Designing a minibinder against an Anaerolineaceae transcriptional repressor

The target is a transcriptional repressor from Anaerolineaceae, or possibly one domain of it.

Target sequence: MKNIWIDKLKEKGMRITAQREAIVDILSQSDKALEPIEVYDLTRQNHPTLGMVTVYRTMECLEELGLLQKVHQDSGCNKYLKVKEGHNHLLICRGCGKAIYFEGLDMEMQFEGIAQQHNFNLEDHWLQLNGLCQQCQASGR

Starting binder sequence: SRARVRAIRAAAAEAIKLVSGDDAQMLQDLLDEMIENRNDPEEFRQYAILFSQLAPKFLARQQ

Co-folded model of the target and the binder:
């Protein structure tokens, strides 16, 4: 099955190699926010000549295309997580990066209400909740 | 913070001397990107972190 992300990389002028296809497959299928070093470690299992600069630049390009979003963390590189259209609410495990996309009409109405109270025209919002998933709680954080 | 960049560059070069082959080239490629992006603090930070994550792995497998 051909990954549509590859077509978008081609349109931006990036040469597509087996290494970049492997990077894309990992990121497009991941339910976790991943650092570049984590993608590097996963991809090198089958691509032992993979360079770290290739990984980082590919992830950066995917973010510029809107296919990945940055997930900030206090230490290490930014993590990256695939964008799901219409999803701008995230719950992230700080232990393993597990990501839950969630929605809530009640929250959207509350955000609109806050903006109206202050005479703002609400244009956008993004929400990230940080915590620990059950597995990371069990392993001692 | 030209002094901080110079110190990081010097420390990175010493680490590269302790590694051989393709591992040394990967670390050199990261150092080159750090220097190329020295005027972009966020990009410099990212490449510096990547270097600091890879260098210990490569040093450990020199045994």
């Amino acid at each position: 099955m051909k990954n549509i992300w590859i077509d978008k990389l081609k349109e931006k002028g990036m040469r597509i190699t087996a290494q970049r296809e492997a990077i894309v497959d990992i990121l497009s299928q991941s339910d976790k926010a991943l650092e570049p070093i984590e993608v590097y470690d996963l991809t090198r299992q089958n691509h032992p000549t993979l360079g770290m600069v290739t990984v980082y630049r590919t992830m950066e390009c995917l973010e510029e295309l809107g296919l990945l979003q940055k997930v900030h963390q206090d230490s290490g590189c930014n993590k990256y997580l695939k964008v799901k259209e219409g999803h701008n609410h995230l719950l992230i495990c700080r232990g393993c990066g597990k990501a839950i996309y969630f929605e809530g009409l009640d929250m959207e109405m509350q955000f609109e209400g806050i903006a109206q109270q202050h005479n703002f025209n609400l244009e956008d919002h993004w929400l990230q909740l940080n915590g620990l998933c059950q597995q990371c709680q069990a392993s001692g954080r | 913070s030209r002094a901080r960049v110079r110190a990081i560059r010097a420390a990175a070069a010493e680490a590269i001397k302790l590694v051989s082959g393709d591992d040394a080239q990967m670390l050199q490629d990261l150092l080159d990107e750090m220097i190329e992006n020295r005027n972009d603090p966020e990009e410099f930070r990212q490449y510096a972190i990547l270097f600091s994550q890879l260098a210990p792995k490569f040093l450990a497998r020199q045994q």

All structures and outcomes here come from computed models of the binding interface, not from measurement.

1. What happens with I49A, where the isoleucine in the binder's third helix rests against the target's loop residues G76 and C77? The replacement is predicted to be damaging, so the starting design remains the current lead. Alanine still touches G76 but loses C77, and binder L30 loses contact with target V53. A lone methyl group is probably too short to cover this loop.

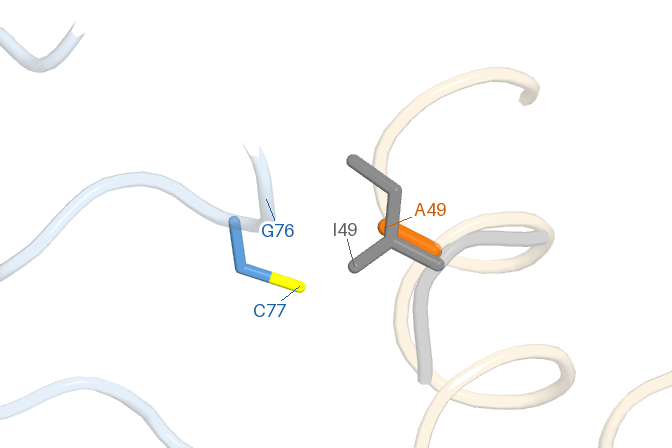
I49A beside target G76 and C77, with the old side chain gray, the new one orange and target residues blue. These views use one predicted model apiece and draw its polar contacts as dashes; only those that persist from model to model count as bonds in the text.

2. How does L50M fare, given that this third-helix leucine sits among the target's P36, M52, Y56 and C77? It is predicted to be advantageous, and the candidate becomes the current lead. Methionine keeps P36, M52 and Y56 but gives up C77, while binder L54 loses target I37. These losses do not explain the gain, though a flexible, unbranched side chain may fit the hydrophobic patch more comfortably.

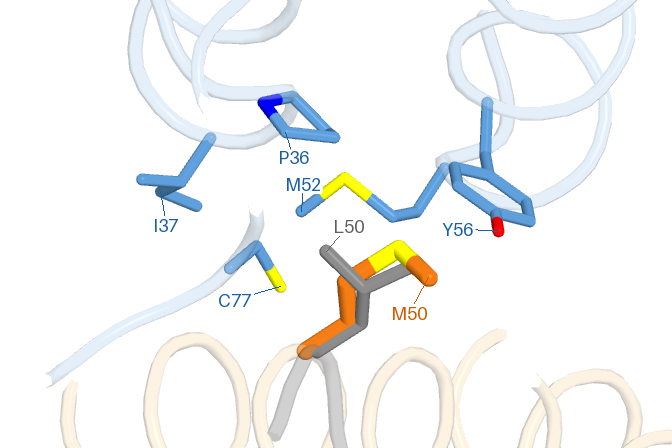
L50M with target P36, I37, M52, Y56 and C77.

3. What does L30A do in the binder's second helix, where leucine lies against target M52 and V53? The change is predicted to be severely damaging, and the current lead stays. The candidate has no reliably modelled placement on the target. Shortening the side chain presumably leaves a gap over these two nonpolar residues.

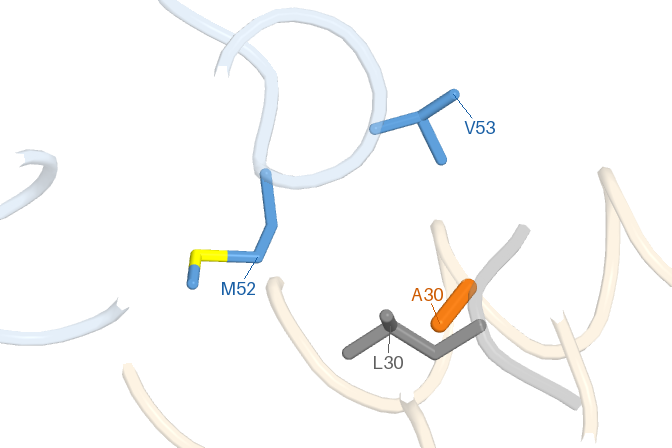
L30A with target M52 and V53.

4. Binder Q46, in the third helix, touches target Y56 and C77 and hydrogen-bonds to the backbone of N78, so what follows from Q46W? Tryptophan is predicted to be highly damaging and is not kept. No dependable arrangement of the complex emerges. The bulky indole may be too large for the space and unable to reproduce glutamine's hydrogen bond.

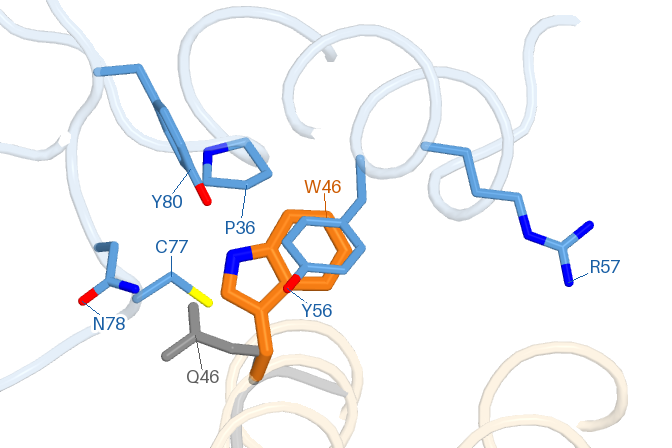
Q46W, overlaid on the earlier design's pose, with target residues including Y56, C77 and N78.

5. What is the effect of K57R, where the binder's third-helix lysine leans on target I37 and forms a salt bridge with D41? Arginine is predicted to be advantageous, making this candidate, which also carries L50M, the current lead. Both contacts persist, and binder L54 regains target I37. The longer reach and broad guanidinium group may pair with the aspartate more easily, while the nonpolar stem still covers I37.

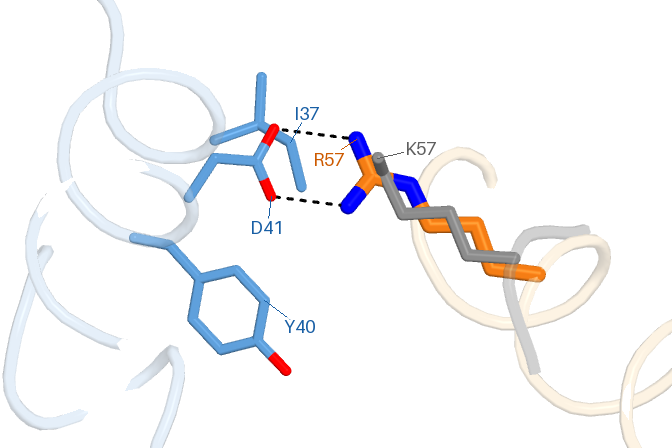
K57R with target I37, Y40 and D41.

6. And R45S, at a third-helix arginine that hydrogen-bonds to the backbone of target G76? The replacement is predicted to be tolerated, with no clear gain, so the current lead is unchanged. Serine makes no lasting contact with the target. Binder E42 also loses its hydrogen bond to target N78, and binder Q46 stops packing against that residue. These loop contacts seem to contribute little.

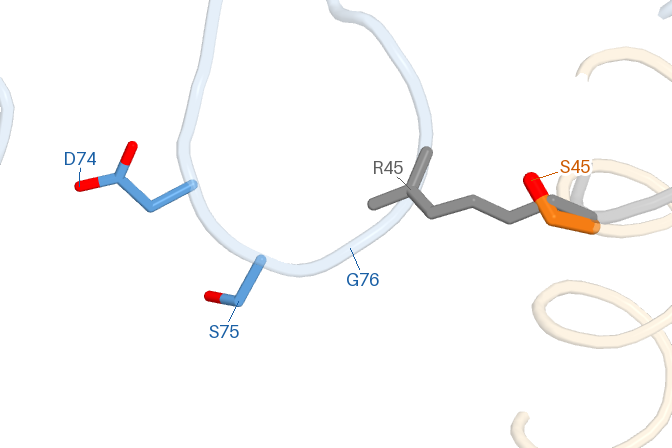
R45S with target D74, S75 and G76.

7. How does the binder respond to E42N, when this third-helix glutamate hydrogen-bonds to target N78? Asparagine is predicted to be tolerated, about level with the current lead, and is not carried forward. The shorter side chain finds no steady partner on the target. The original bond is probably worth little, as is common for polar contacts that compete with water.

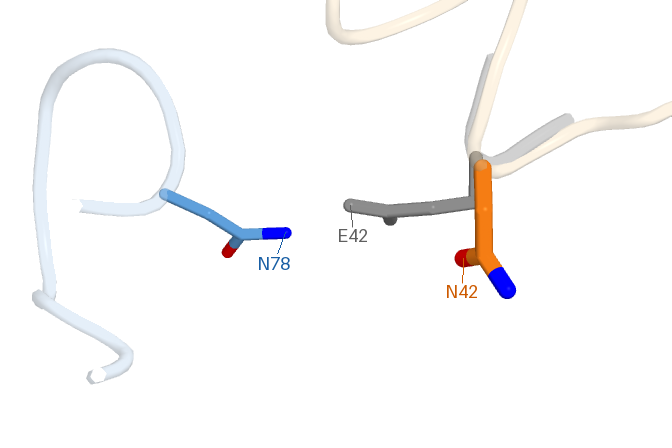
E42N with target N78.

8. What comes of E33D, where the binder's second-helix glutamate touches target V53 and makes a salt bridge with the target's R57? This candidate is set aside, as the replacement is predicted to be very damaging. Its position on the target becomes uncertain. Aspartate keeps the negative charge but is one carbon shorter, which suggests that reach matters for meeting the arginine and covering the valine. Its weaker preference for helices could also contribute.

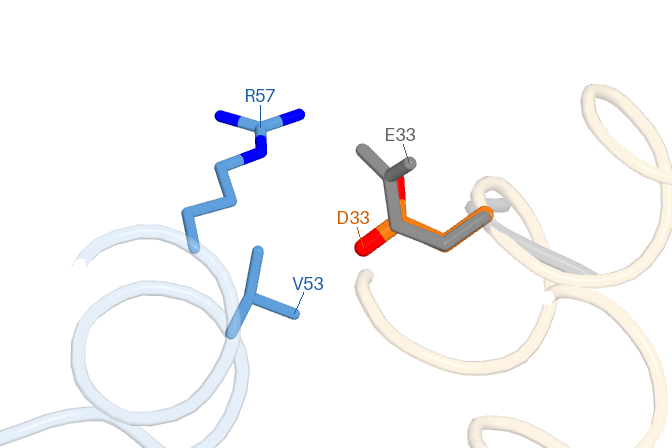
E33D, overlaid on the earlier design's pose, with target V53 and R57.

9. Binder Y47 lies against target Y56 from the third helix, so what does Y47F change? Phenylalanine is predicted to be tolerated, without displacing the current lead. The ring keeps Y56 and also touches the target's R57, which gains a salt bridge with binder E43. Binder Q46 no longer packs against target N78. The tyrosine hydroxyl appears dispensable.

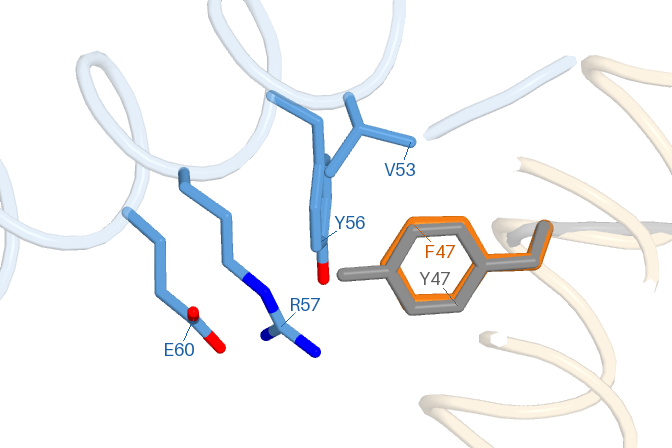
Y47F with target V53, Y56, R57 and E60.

10. What about Y47N, at the same binder tyrosine beside target Y56? Here the replacement is predicted to be severely damaging, and tyrosine stays. The modelling yields no trustworthy complex. Taken with the phenylalanine result, this suggests that the ring is what counts, and that a small polar amide cannot supply enough surface against Y56.

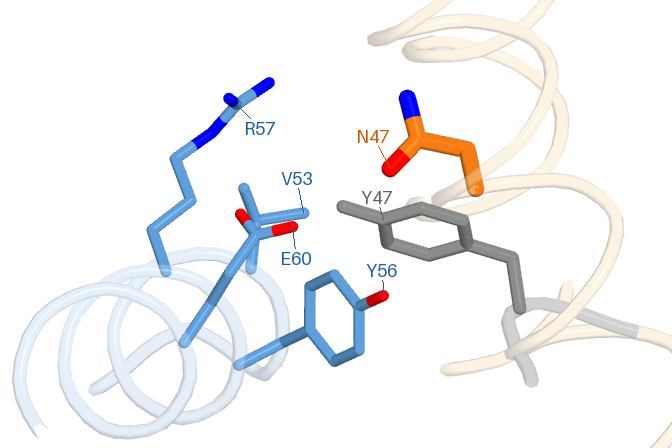
Y47N with target V53, Y56, R57 and E60.

11. Where does R57N take the design, given that the binder's R57 touches target I37 and pairs with D41? The candidate is dropped, because asparagine is predicted to be highly damaging. It holds no stable contact with the target, and binder Q46 loses its packing against target N78. Lysine and arginine both offer length and positive charge, so the loss of either or both is the likely cause.

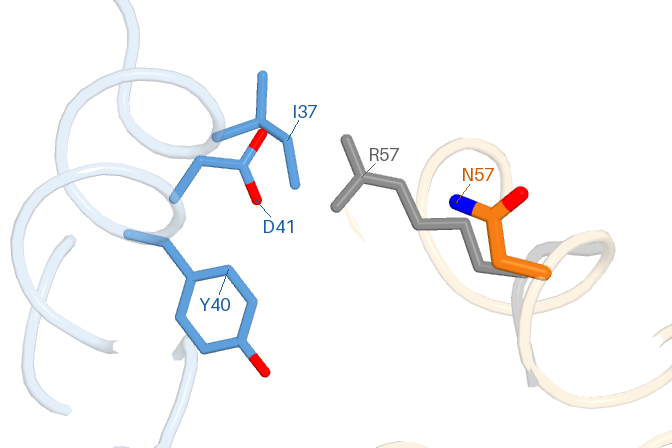
R57N with target I37, Y40 and D41.

12. How does L30M turn out, at the binder leucine that covers target M52 and V53? Methionine is predicted to be damaging, though less so than alanine, and the current lead stands. It retains M52 but misses V53. Hydrophobic bulk seems to go only part of the way here, with leucine's branched shape better able to meet both residues.

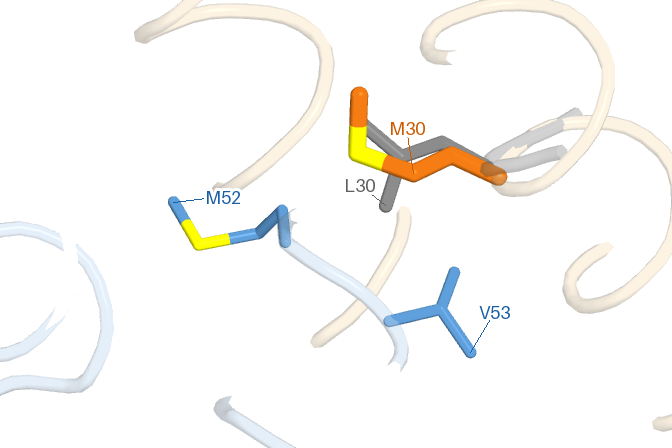
L30M with target M52 and V53.

13. What results from L54H, where the binder's third-helix leucine nestles against target I37, Y40 and M52? The replacement is predicted to be damaging and is not adopted. Histidine touches the same residues, and binder M26 gains target M52. However, binder L30, Q46 and M50 lose their packing against target V53, N78 and P36, respectively. A flat, polar ring probably suits this hydrophobic patch poorly and shifts the surrounding fit.

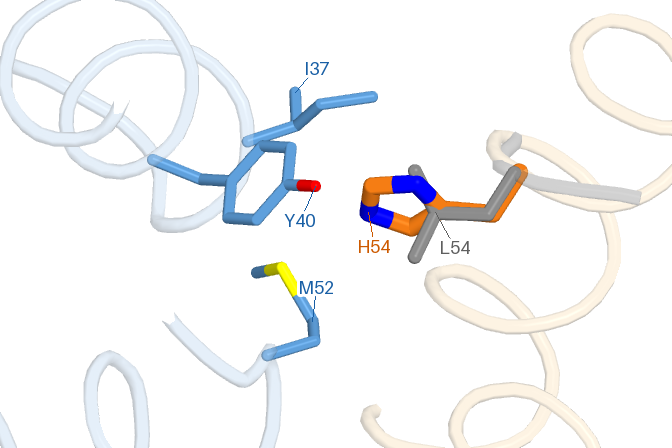
L54H with target I37, Y40 and M52.

14. What does E42T do to the binder, whose glutamate here hydrogen-bonds to target N78? Like asparagine, threonine is predicted to be tolerated, and the current lead is retained. It makes no persistent target contact. Binder R45 also loses its bond to the backbone of target G76, and binder Q46 its packing against target N78. Position 42 again looks peripheral.

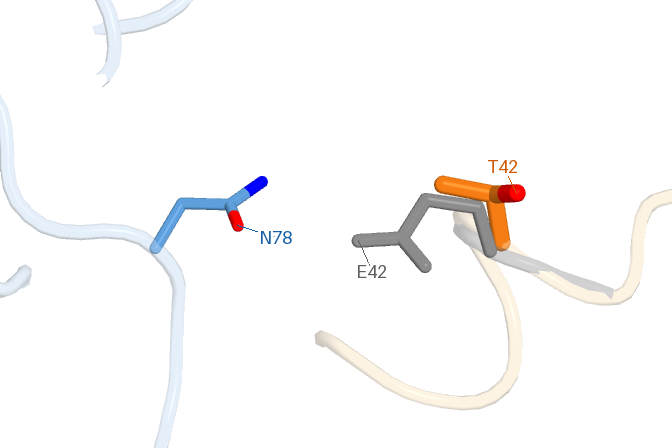
E42T with target N78.

15. And Y47W, exchanging the binder ring that rests on target Y56 for a larger one? Tryptophan is predicted to be tolerated, but offers no reason to change the current lead. It keeps Y56 and adds target V53, while binder M26, L30 and Q46 lose their packing against target Y40, V53 and N78, respectively. The added surface may offset those losses, and the result fits a general need for an aromatic ring.

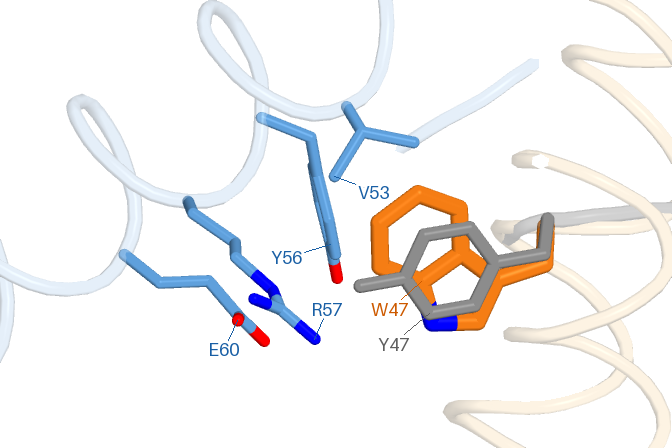
Y47W with target V53, Y56, R57 and E60.

16. What follows from L30G, at the binder leucine facing target M52 and V53? Glycine is predicted to be severely damaging and is not kept. As with alanine, the binder has no convincing modelled position on the target. Removing the side chain presumably leaves both residues uncovered, and glycine may also loosen the helix.

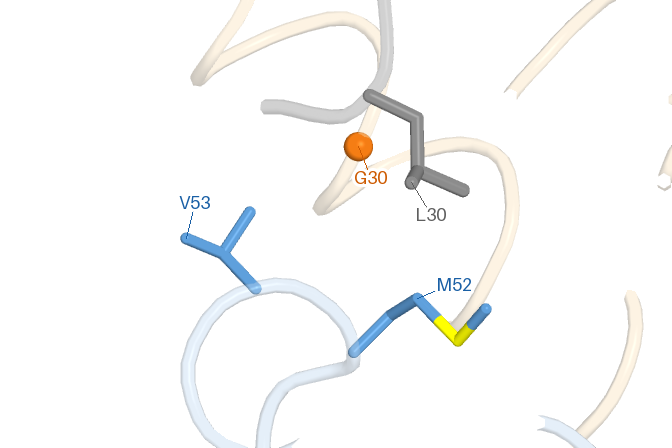
L30G with target M52 and V53.

The best design is candidate 5, carrying L50M and K57R. It is predicted to be strongly advantageous relative to the start, and its interface is modelled with confidence.

Final binder sequence: SRARVRAIRAAAAEAIKLVSGDDAQMLQDLLDEMIENRNDPEEFRQYAIMFSQLAPRFLARQQ

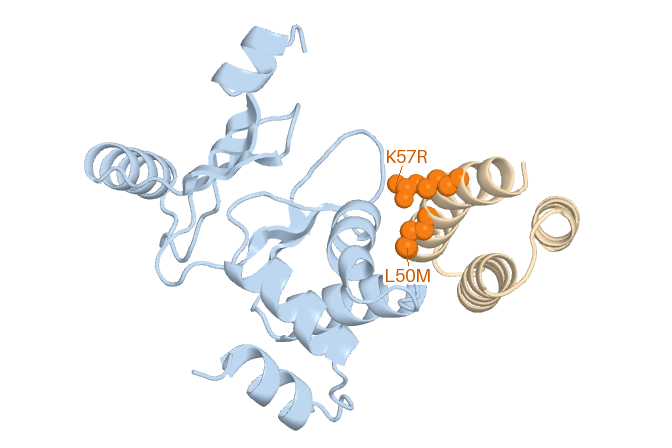
The whole final complex, with the target pale blue, the binder pale orange and side chains that differ from the start as orange spheres.

The predictions favor a binder that covers the target's hydrophobic surface around P36, I37, Y40, M52, V53 and Y56 with well-fitted side chains. On the binder, that means leucine at 30 and 54, methionine at 50 and an aromatic ring at 47. By the target's loop, isoleucine is preferred to alanine at binder position 49, and glutamine to tryptophan at 46.

They also favor long charged side chains for the salt bridges: binder E33 facing the target's R57, and binder R57 facing the target's D41. Binder positions 42 and 45 accept the small polar replacements tried, so their hydrogen bonds appear optional. The changes to avoid on the binder are shortening 30, 33, 49 or 57, removing the ring at 47, crowding 46, and placing a polar ring at 54.